# Substitutions in a minibinder against Kluyveromyces KLLA0E04115p

The target was KLLA0E04115p, a protein from the yeast Kluyveromyces, of which this sequence may be a single domain. Its binding site was mostly helical, with a hydrophobic patch bordered by charged side chains and a short loop.

Target sequence: MSLPELPPRPDRPKSTESLHCSDVELPQNVDLLTFNDIQQLLQQQDMPKEYAKRFNDNLVQDISNKSVAWKAQAEQLIEGLNKLAENKRHLKGELDSFKKLEFEYMKKWQDLDLLINSKFSNDALKKQLRHNVINLDEKSSHMVNEVPVTDESLDLFLEQYVNERTEYHLQREKLATWEQQDTLRLP

Starting binder: MKYFRIFRRLVDRFGFSPEEVEFLAALASSGLGRDAAFRRLRRNPSASLSFYILLDFLLLVVRDLRR

Computed backbone of the complex, before any changes:
Amino acid sequence: MSLPELPPRPDRPKSTESLHCSDVELPQNVDLLTFNDIQQLLQQQDMPKEYAKRFNDNLVQDISNKSVAWKAQAEQLIEGLNKLAENKRHLKGELDSFKKLEFEYMKKWQDLDLLINSKFSNDALKKQLRHNVINLDEKSSHMVNEVPVTDESLDLFLEQYVNERTEYHLQREKLATWEQQDTLRLP
Amino acid sequence: MKYFRIFRRLVDRFGFSPEEVEFLAALASSGLGRDAAFRRLRRNPSASLSFYILLDFLLLVVRDLRR
């Protein structure tokens, strides 16, 4: 007698949980007035109380399950909104950094423009002209060392020689005039 | 000898008078450096680019003959 059993739970699948019990199969045999009918009436005194409790427990469990599901959905939505807000802040930070770099790039181009227009246009052009004069002199000086012997090629040589020395002397005089004008115009 | 062929053609091409050739030859033989010779020539208001070309050639000839 140390084995009390506990039939606390009807195994007939938790219709609180399941499917077929609540409005199914309640016998309509109230018209059977046999010994079975008397026994049914006696059991029925306890039956309404337990039936109401089971129905109420099923309803409470269903509402609880839906509430948990809705909470989980709401938490997922909140997490998604938080990730979106974080991504938005990150993207704005990257945009601001890009705008900073763009401003620095434009400023450097503006500074380069000012330098080209005020300093390099003067000093760089004069320096380039001086190098051109030196190069023209060196190129045409070598022509005299390689003079062709035949009369036919001598006429071609002479045309080239005169053209090259003409250009050299023109550029040399432009440079000399420019250097003279710079000396007179120094404030 | 090659210098004479070039010299004659330059004189004929530019049409230098004997007096102009004599002046440029004297300037080339004067012992002035090239820049000084060009500055002396620049004082002459009649000097054109052809005078600079012939002087330049004569300075080269004088340099090579003194080597």

All structures and binding effects here were computed by a prediction model, not measured at the bench.

The 67-residue binder met the target through helices 1, 3 and 4, and every residue numbered above 67 below is the target's. Each mutant was built from, and compared with, the best design so far, called the parent.

## Tyrosine in place of Leu60

Leu60, on binder helix 4, rested against the target's Val144. With tyrosine there, the mutant ranked higher and became the parent. Tyr60 kept the Val144 contact and added a hydrogen bond to Asn145, so a ring with a polar tip probably suited this partly polar spot.

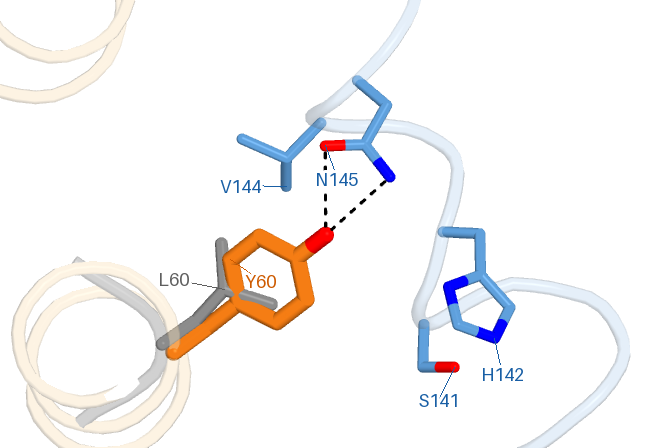
Tyrosine (orange) in place of Leu60 (gray), with target Ser141, His142, Val144 and Asn145 in blue and the old binder laid onto the new pose. Throughout, dashed lines are the polar contacts of just the one model drawn; the text counts only contacts that most of the models share.

## Glutamine in place of both Phe38 and Asp56

Phe38 on helix 3 lay against His169 and Arg172, while Asp56 on helix 4 formed a salt bridge with Arg165 and a hydrogen bond with His169. The double glutamine mutant ranked far worse. It could not be placed reliably on the target. Losing the ring, the charge or both may have been responsible.

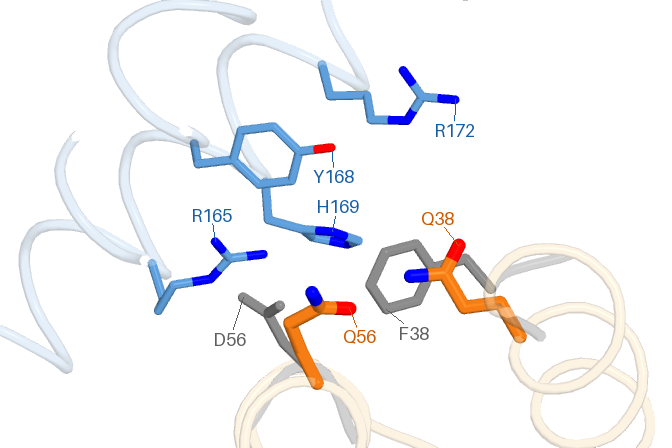
Glutamine in place of Phe38 and Asp56, with target Arg165, His169 and Arg172.

## Phenylalanine in place of Asp56, glutamine in place of Tyr60

These helix 4 substitutions replaced the partner of Arg165 and His169 and the ring touching Val144 and Asn145. The calculation strongly disfavored the pair. Phe56 leaned on Tyr161 and Arg165, while Gln60 touched Val144 and hydrogen-bonded to the Ser141 backbone. Both double mutants lacked the Asp56 salt bridge, a plausible shared cause that neither isolated.

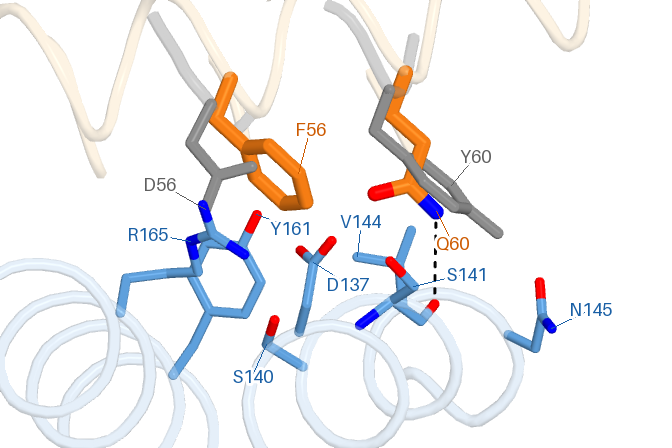
Phenylalanine in place of Asp56 and glutamine in place of Tyr60, with target Ser141, Val144, Tyr161 and Arg165.

## Tyrosine in place of Phe38

This substitution added a hydroxyl to the ring lying against His169 and Arg172. The ranking was essentially unchanged, and the parent stayed. Tyr38 kept both contacts, and its hydroxyl found no target partner.

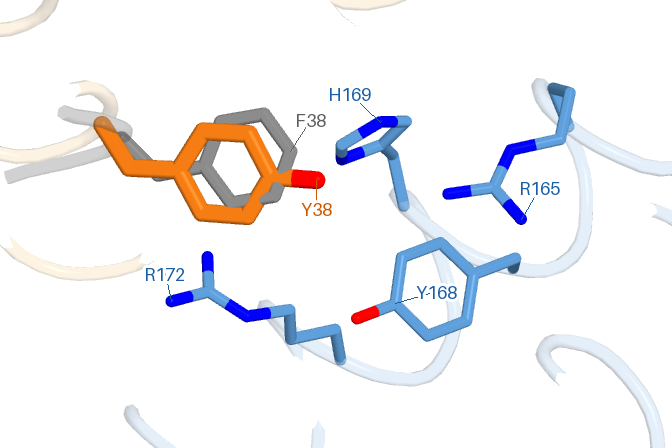
Tyrosine in place of Phe38, with target Arg165, His169 and Arg172.

## Glutamate in place of Asp35

In the parent, Asp35 on helix 3 only grazed Arg172. Glutamate ranked about the same and was not kept. The longer side chain did form a salt bridge with Arg172, but competition from water may have left that pairing worth little.

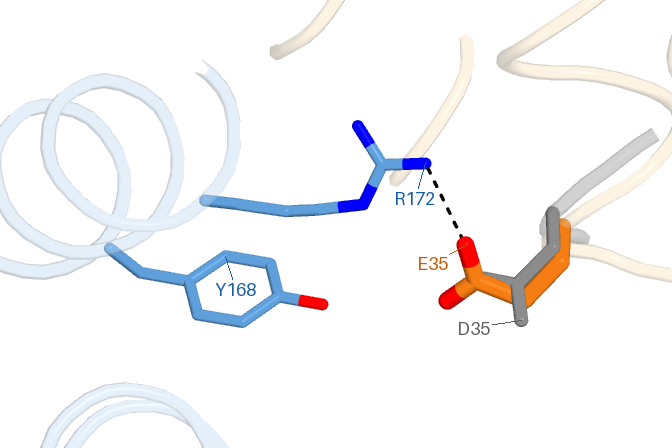
Glutamate in place of Asp35, with target Tyr168 and Arg172.

## Phenylalanine in place of Arg42

Arg42 on helix 3 made a salt bridge with Glu173 and hydrogen bonds to Thr177 and Gln180. The phenylalanine mutant was a poorer predicted binder. Its ring merely brushed Glu173 and Gln180, and presumably had little to offer this polar surface.

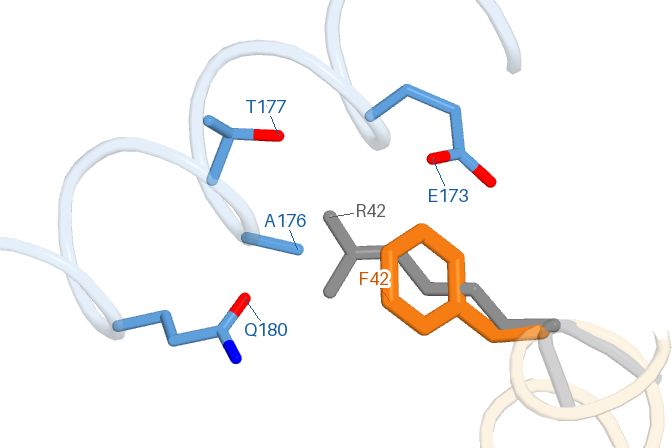
Phenylalanine in place of Arg42, with target Glu173, Thr177 and Gln180.

## Phenylalanine in place of Leu10

Leu10 on helix 1 sat against Leu158 in the hydrophobic patch. Phenylalanine ranked lower. It reached Tyr161 and Val162 as well as Leu158, but the binder's Lys2, Arg5 and Arg9 lost contacts, suggesting that the extra bulk nudged the helix.

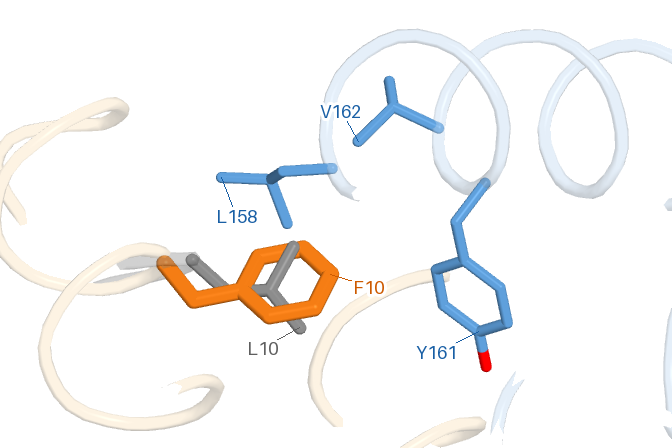
Phenylalanine in place of Leu10, with target Leu158, Tyr161 and Val162.

## Leucine in place of Ile6

Ile6 on helix 1 touched Val147 and Phe157. The calculation had no real preference between it and leucine, so isoleucine stayed. Leu6 met the same residues, which suggested that hydrophobic character mattered more than branching.

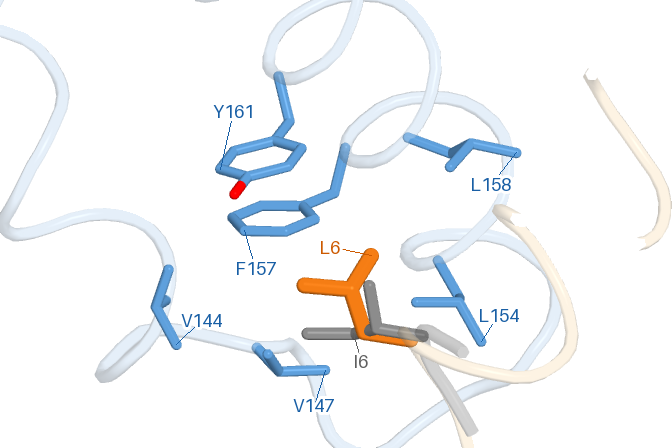
Leucine in place of Ile6, with target Val147, Leu154 and Phe157.

## Tyrosine in place of Arg9

Arg9 on helix 1 lay along Leu154 and Leu158 and formed salt bridges with Asp151 and Asp155. Tyrosine was disfavored by the calculation. It contacted Leu158 and Val162 and hydrogen-bonded to Glu159, which apparently did not make up for the lost charge pairing.

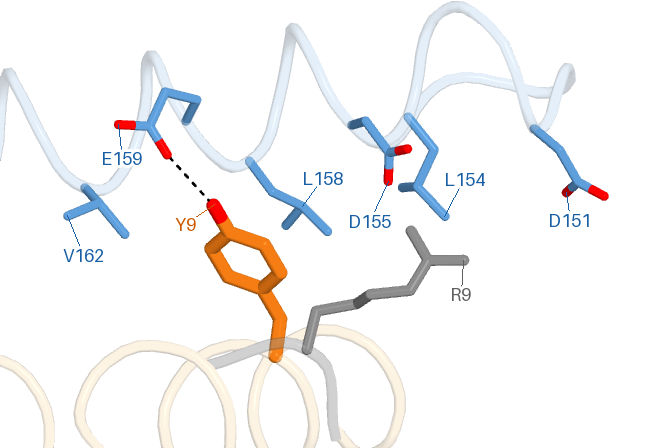
Tyrosine in place of Arg9, with target Asp151, Asp155, Leu158 and Glu159.

## Tyrosine in place of Lys2

Lys2, early in helix 1, rested on Val147 in the target's loop. The tyrosine mutant ranked worse. Tyr2 still touched Val147, while the binder's Arg5 lost hydrogen bonds to the loop backbone. The ring may have fitted the loop awkwardly, though the contacts gave no firm explanation.

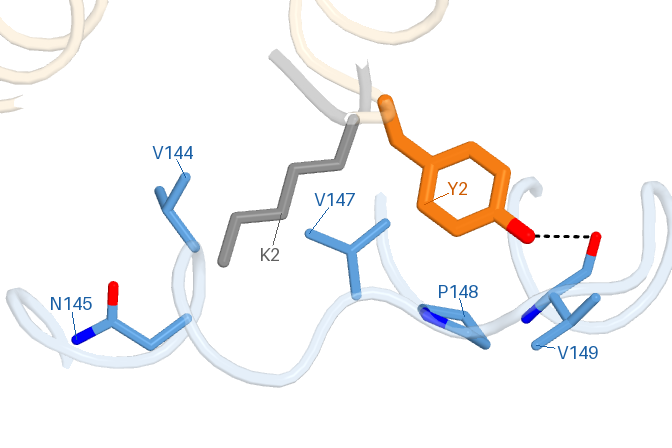
Tyrosine in place of Lys2, with target Val147, Pro148 and Val149.

## Glutamate in place of Leu10

Here an acid replaced the leucine touching Leu158. The result was a far poorer predicted binder, with no dependable binding orientation. Burying a charge against a hydrophobic patch is costly, and nearby target acids such as Glu159 may have added repulsion.

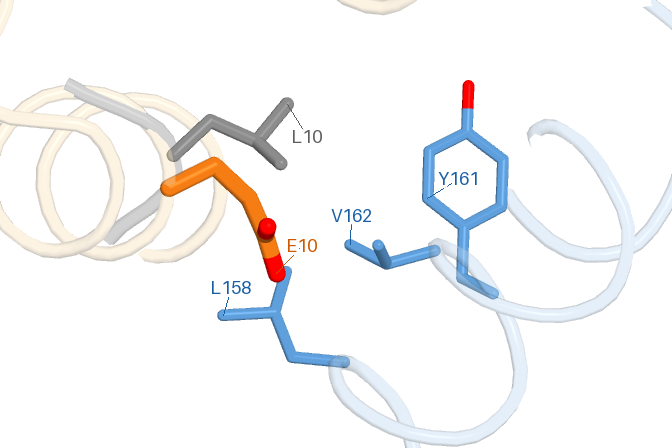
Glutamate in place of Leu10, laid onto the parent's pose, with target Leu158, Tyr161 and Val162.

## Glutamate in place of Asp35, methionine in place of Phe57

Asp35 scarcely reached Arg172, and Phe57 on helix 4 touched Val144. The double mutant ranked better and became the parent.

Glu35 formed a salt bridge with Arg172, and Met57 contacted both Val144 and Tyr161. On helix 1, Lys2 gained hydrogen bonds to the backbone of Val144 and Val147, and Tyr3 bonded to Asn145, while Arg5 released the loop backbone. Because Glu35 alone had been neutral, the gain likely depended on flexible methionine fitting the patch, either by itself or together with Glu35.

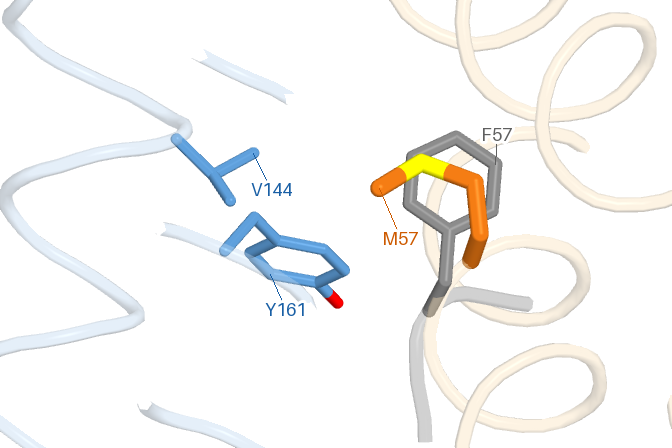
Methionine in place of Phe57, with target Val144 and Tyr161.

## Phenylalanine in place of Arg9

In the new parent, Arg9 still lay on Leu154 and Leu158 and paired with Asp155. Phenylalanine ranked far lower. Like tyrosine, it contacted Leu158, Glu159 and Val162, and Ile6 again lost Phe157. Lys2 also lost its hydrogen bonds to the target backbone. Both results suggested that arginine's long stem and charged tip helped position helix 1.

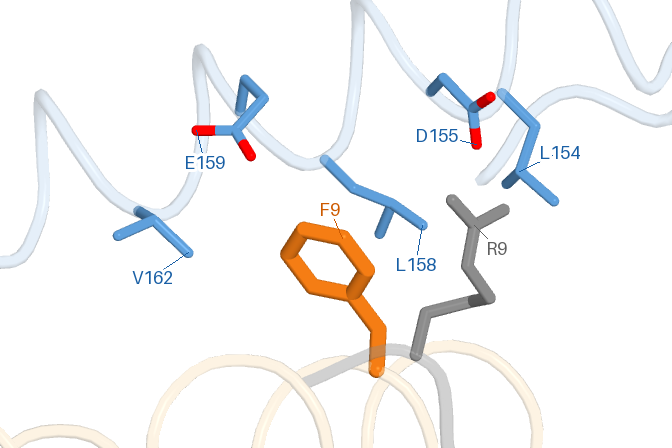
Phenylalanine in place of Arg9, with target Asp155, Leu158, Glu159 and Val162.

## Tyrosine in place of Phe38, alongside Glu35 and Met57

Phe38 still rested on His169 and Arg172 in this parent. Tyrosine was favored by the calculation and carried forward. It preserved that packing and hydrogen-bonded to Arg165, which it had not done in the earlier, neutral mutant. The hydroxyl seemingly helped only when its surroundings let it reach a partner.

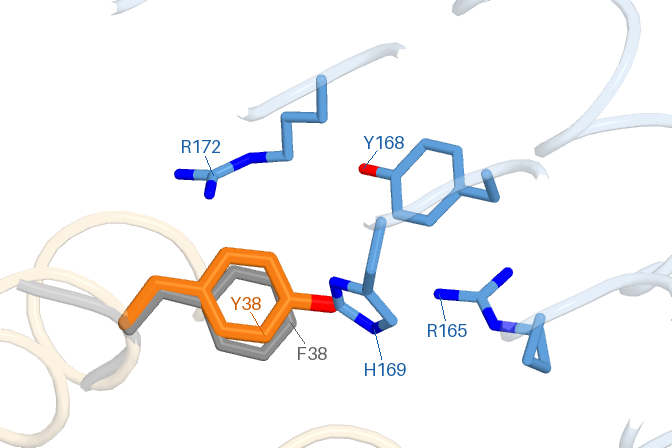
Tyrosine in place of Phe38, with target Arg165, Tyr168, His169 and Arg172.

## Serine in place of Arg13, leucine in place of Arg63

Arg13 on helix 1 touched Val162, and Arg63 on helix 4 skimmed Asn145. This mutant ranked about level with the parent and was not adopted. Neither new side chain held a lasting target contact, so both positions were probably peripheral.

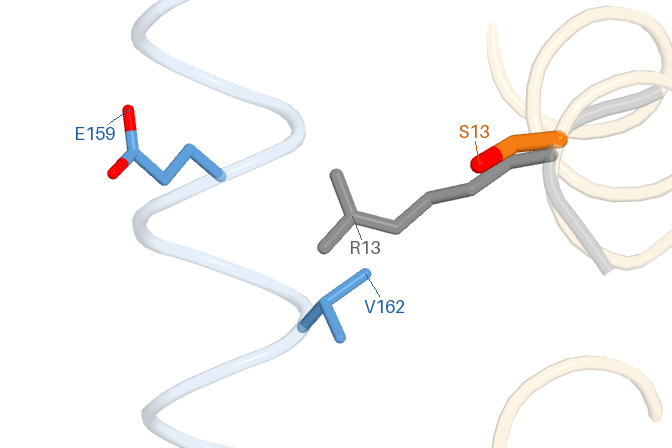
Serine in place of Arg13, with target Glu159 and Val162.

## Valine in place of Ile6

Ile6 contacted Phe157 in this parent. Shortening it to valine made little difference to the ranking, and the parent was retained. Val6 still reached Phe157, consistent with a position tolerant of different aliphatic shapes.

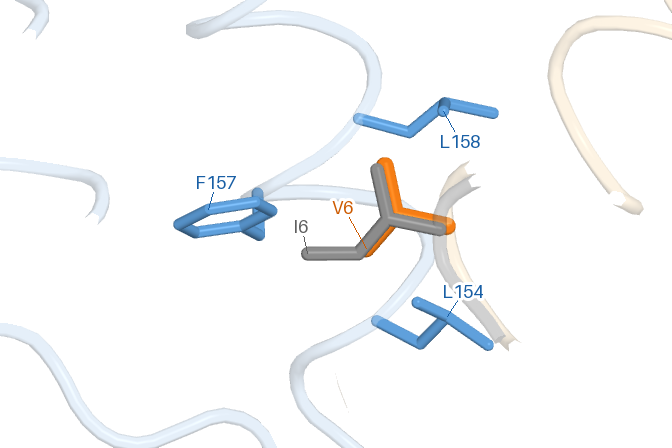
Valine in place of Ile6, with target Leu154, Phe157 and Leu158.

## The final design and the target's preferences

The best design carried Glu35, Tyr38, Met57 and Tyr60. It was a far better predicted binder than the starting design, with a confidently modelled interface.

Final sequence: MKYFRIFRRLVDRFGFSPEEVEFLAALASSGLGREAAYRRLRRNPSASLSFYILLDMLLYVVRDLRR

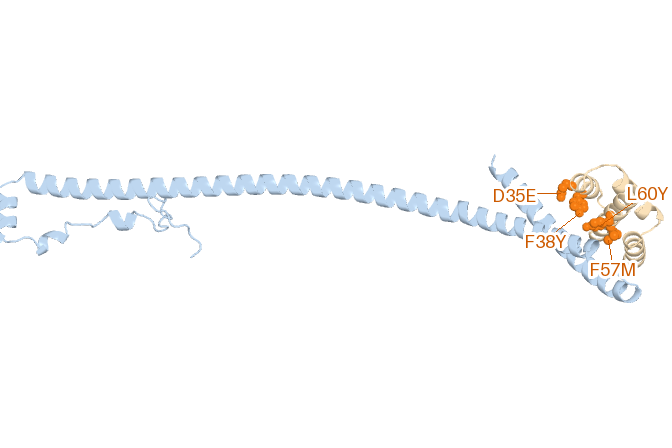
The final complex, with the target pale blue, the binder pale orange and side chains differing from the start as orange spheres.

On helix 1, the predictions favored aliphatic side chains facing the target's Phe157 and Leu158: isoleucine, leucine or valine at position 6, and leucine at 10. They also preferred Lys2 beside the loop and Arg9 reaching across the patch to Asp155.

On helix 3, they favored Tyr38 against His169 and Arg172 with its hydroxyl reaching Arg165, and a positive Arg42 opposite Glu173. Either acid served at position 35 when compared alone. On helix 4, the preferred set was flexible Met57 and polar-tipped Tyr60 around Val144, probably supported by an acidic Asp56 paired with Arg165.

The changes to avoid, by these predictions, were aromatic rings replacing the basic residues at 2, 9 and 42, extra bulk or negative charge at 10, and, less certainly, removing the acid at 56.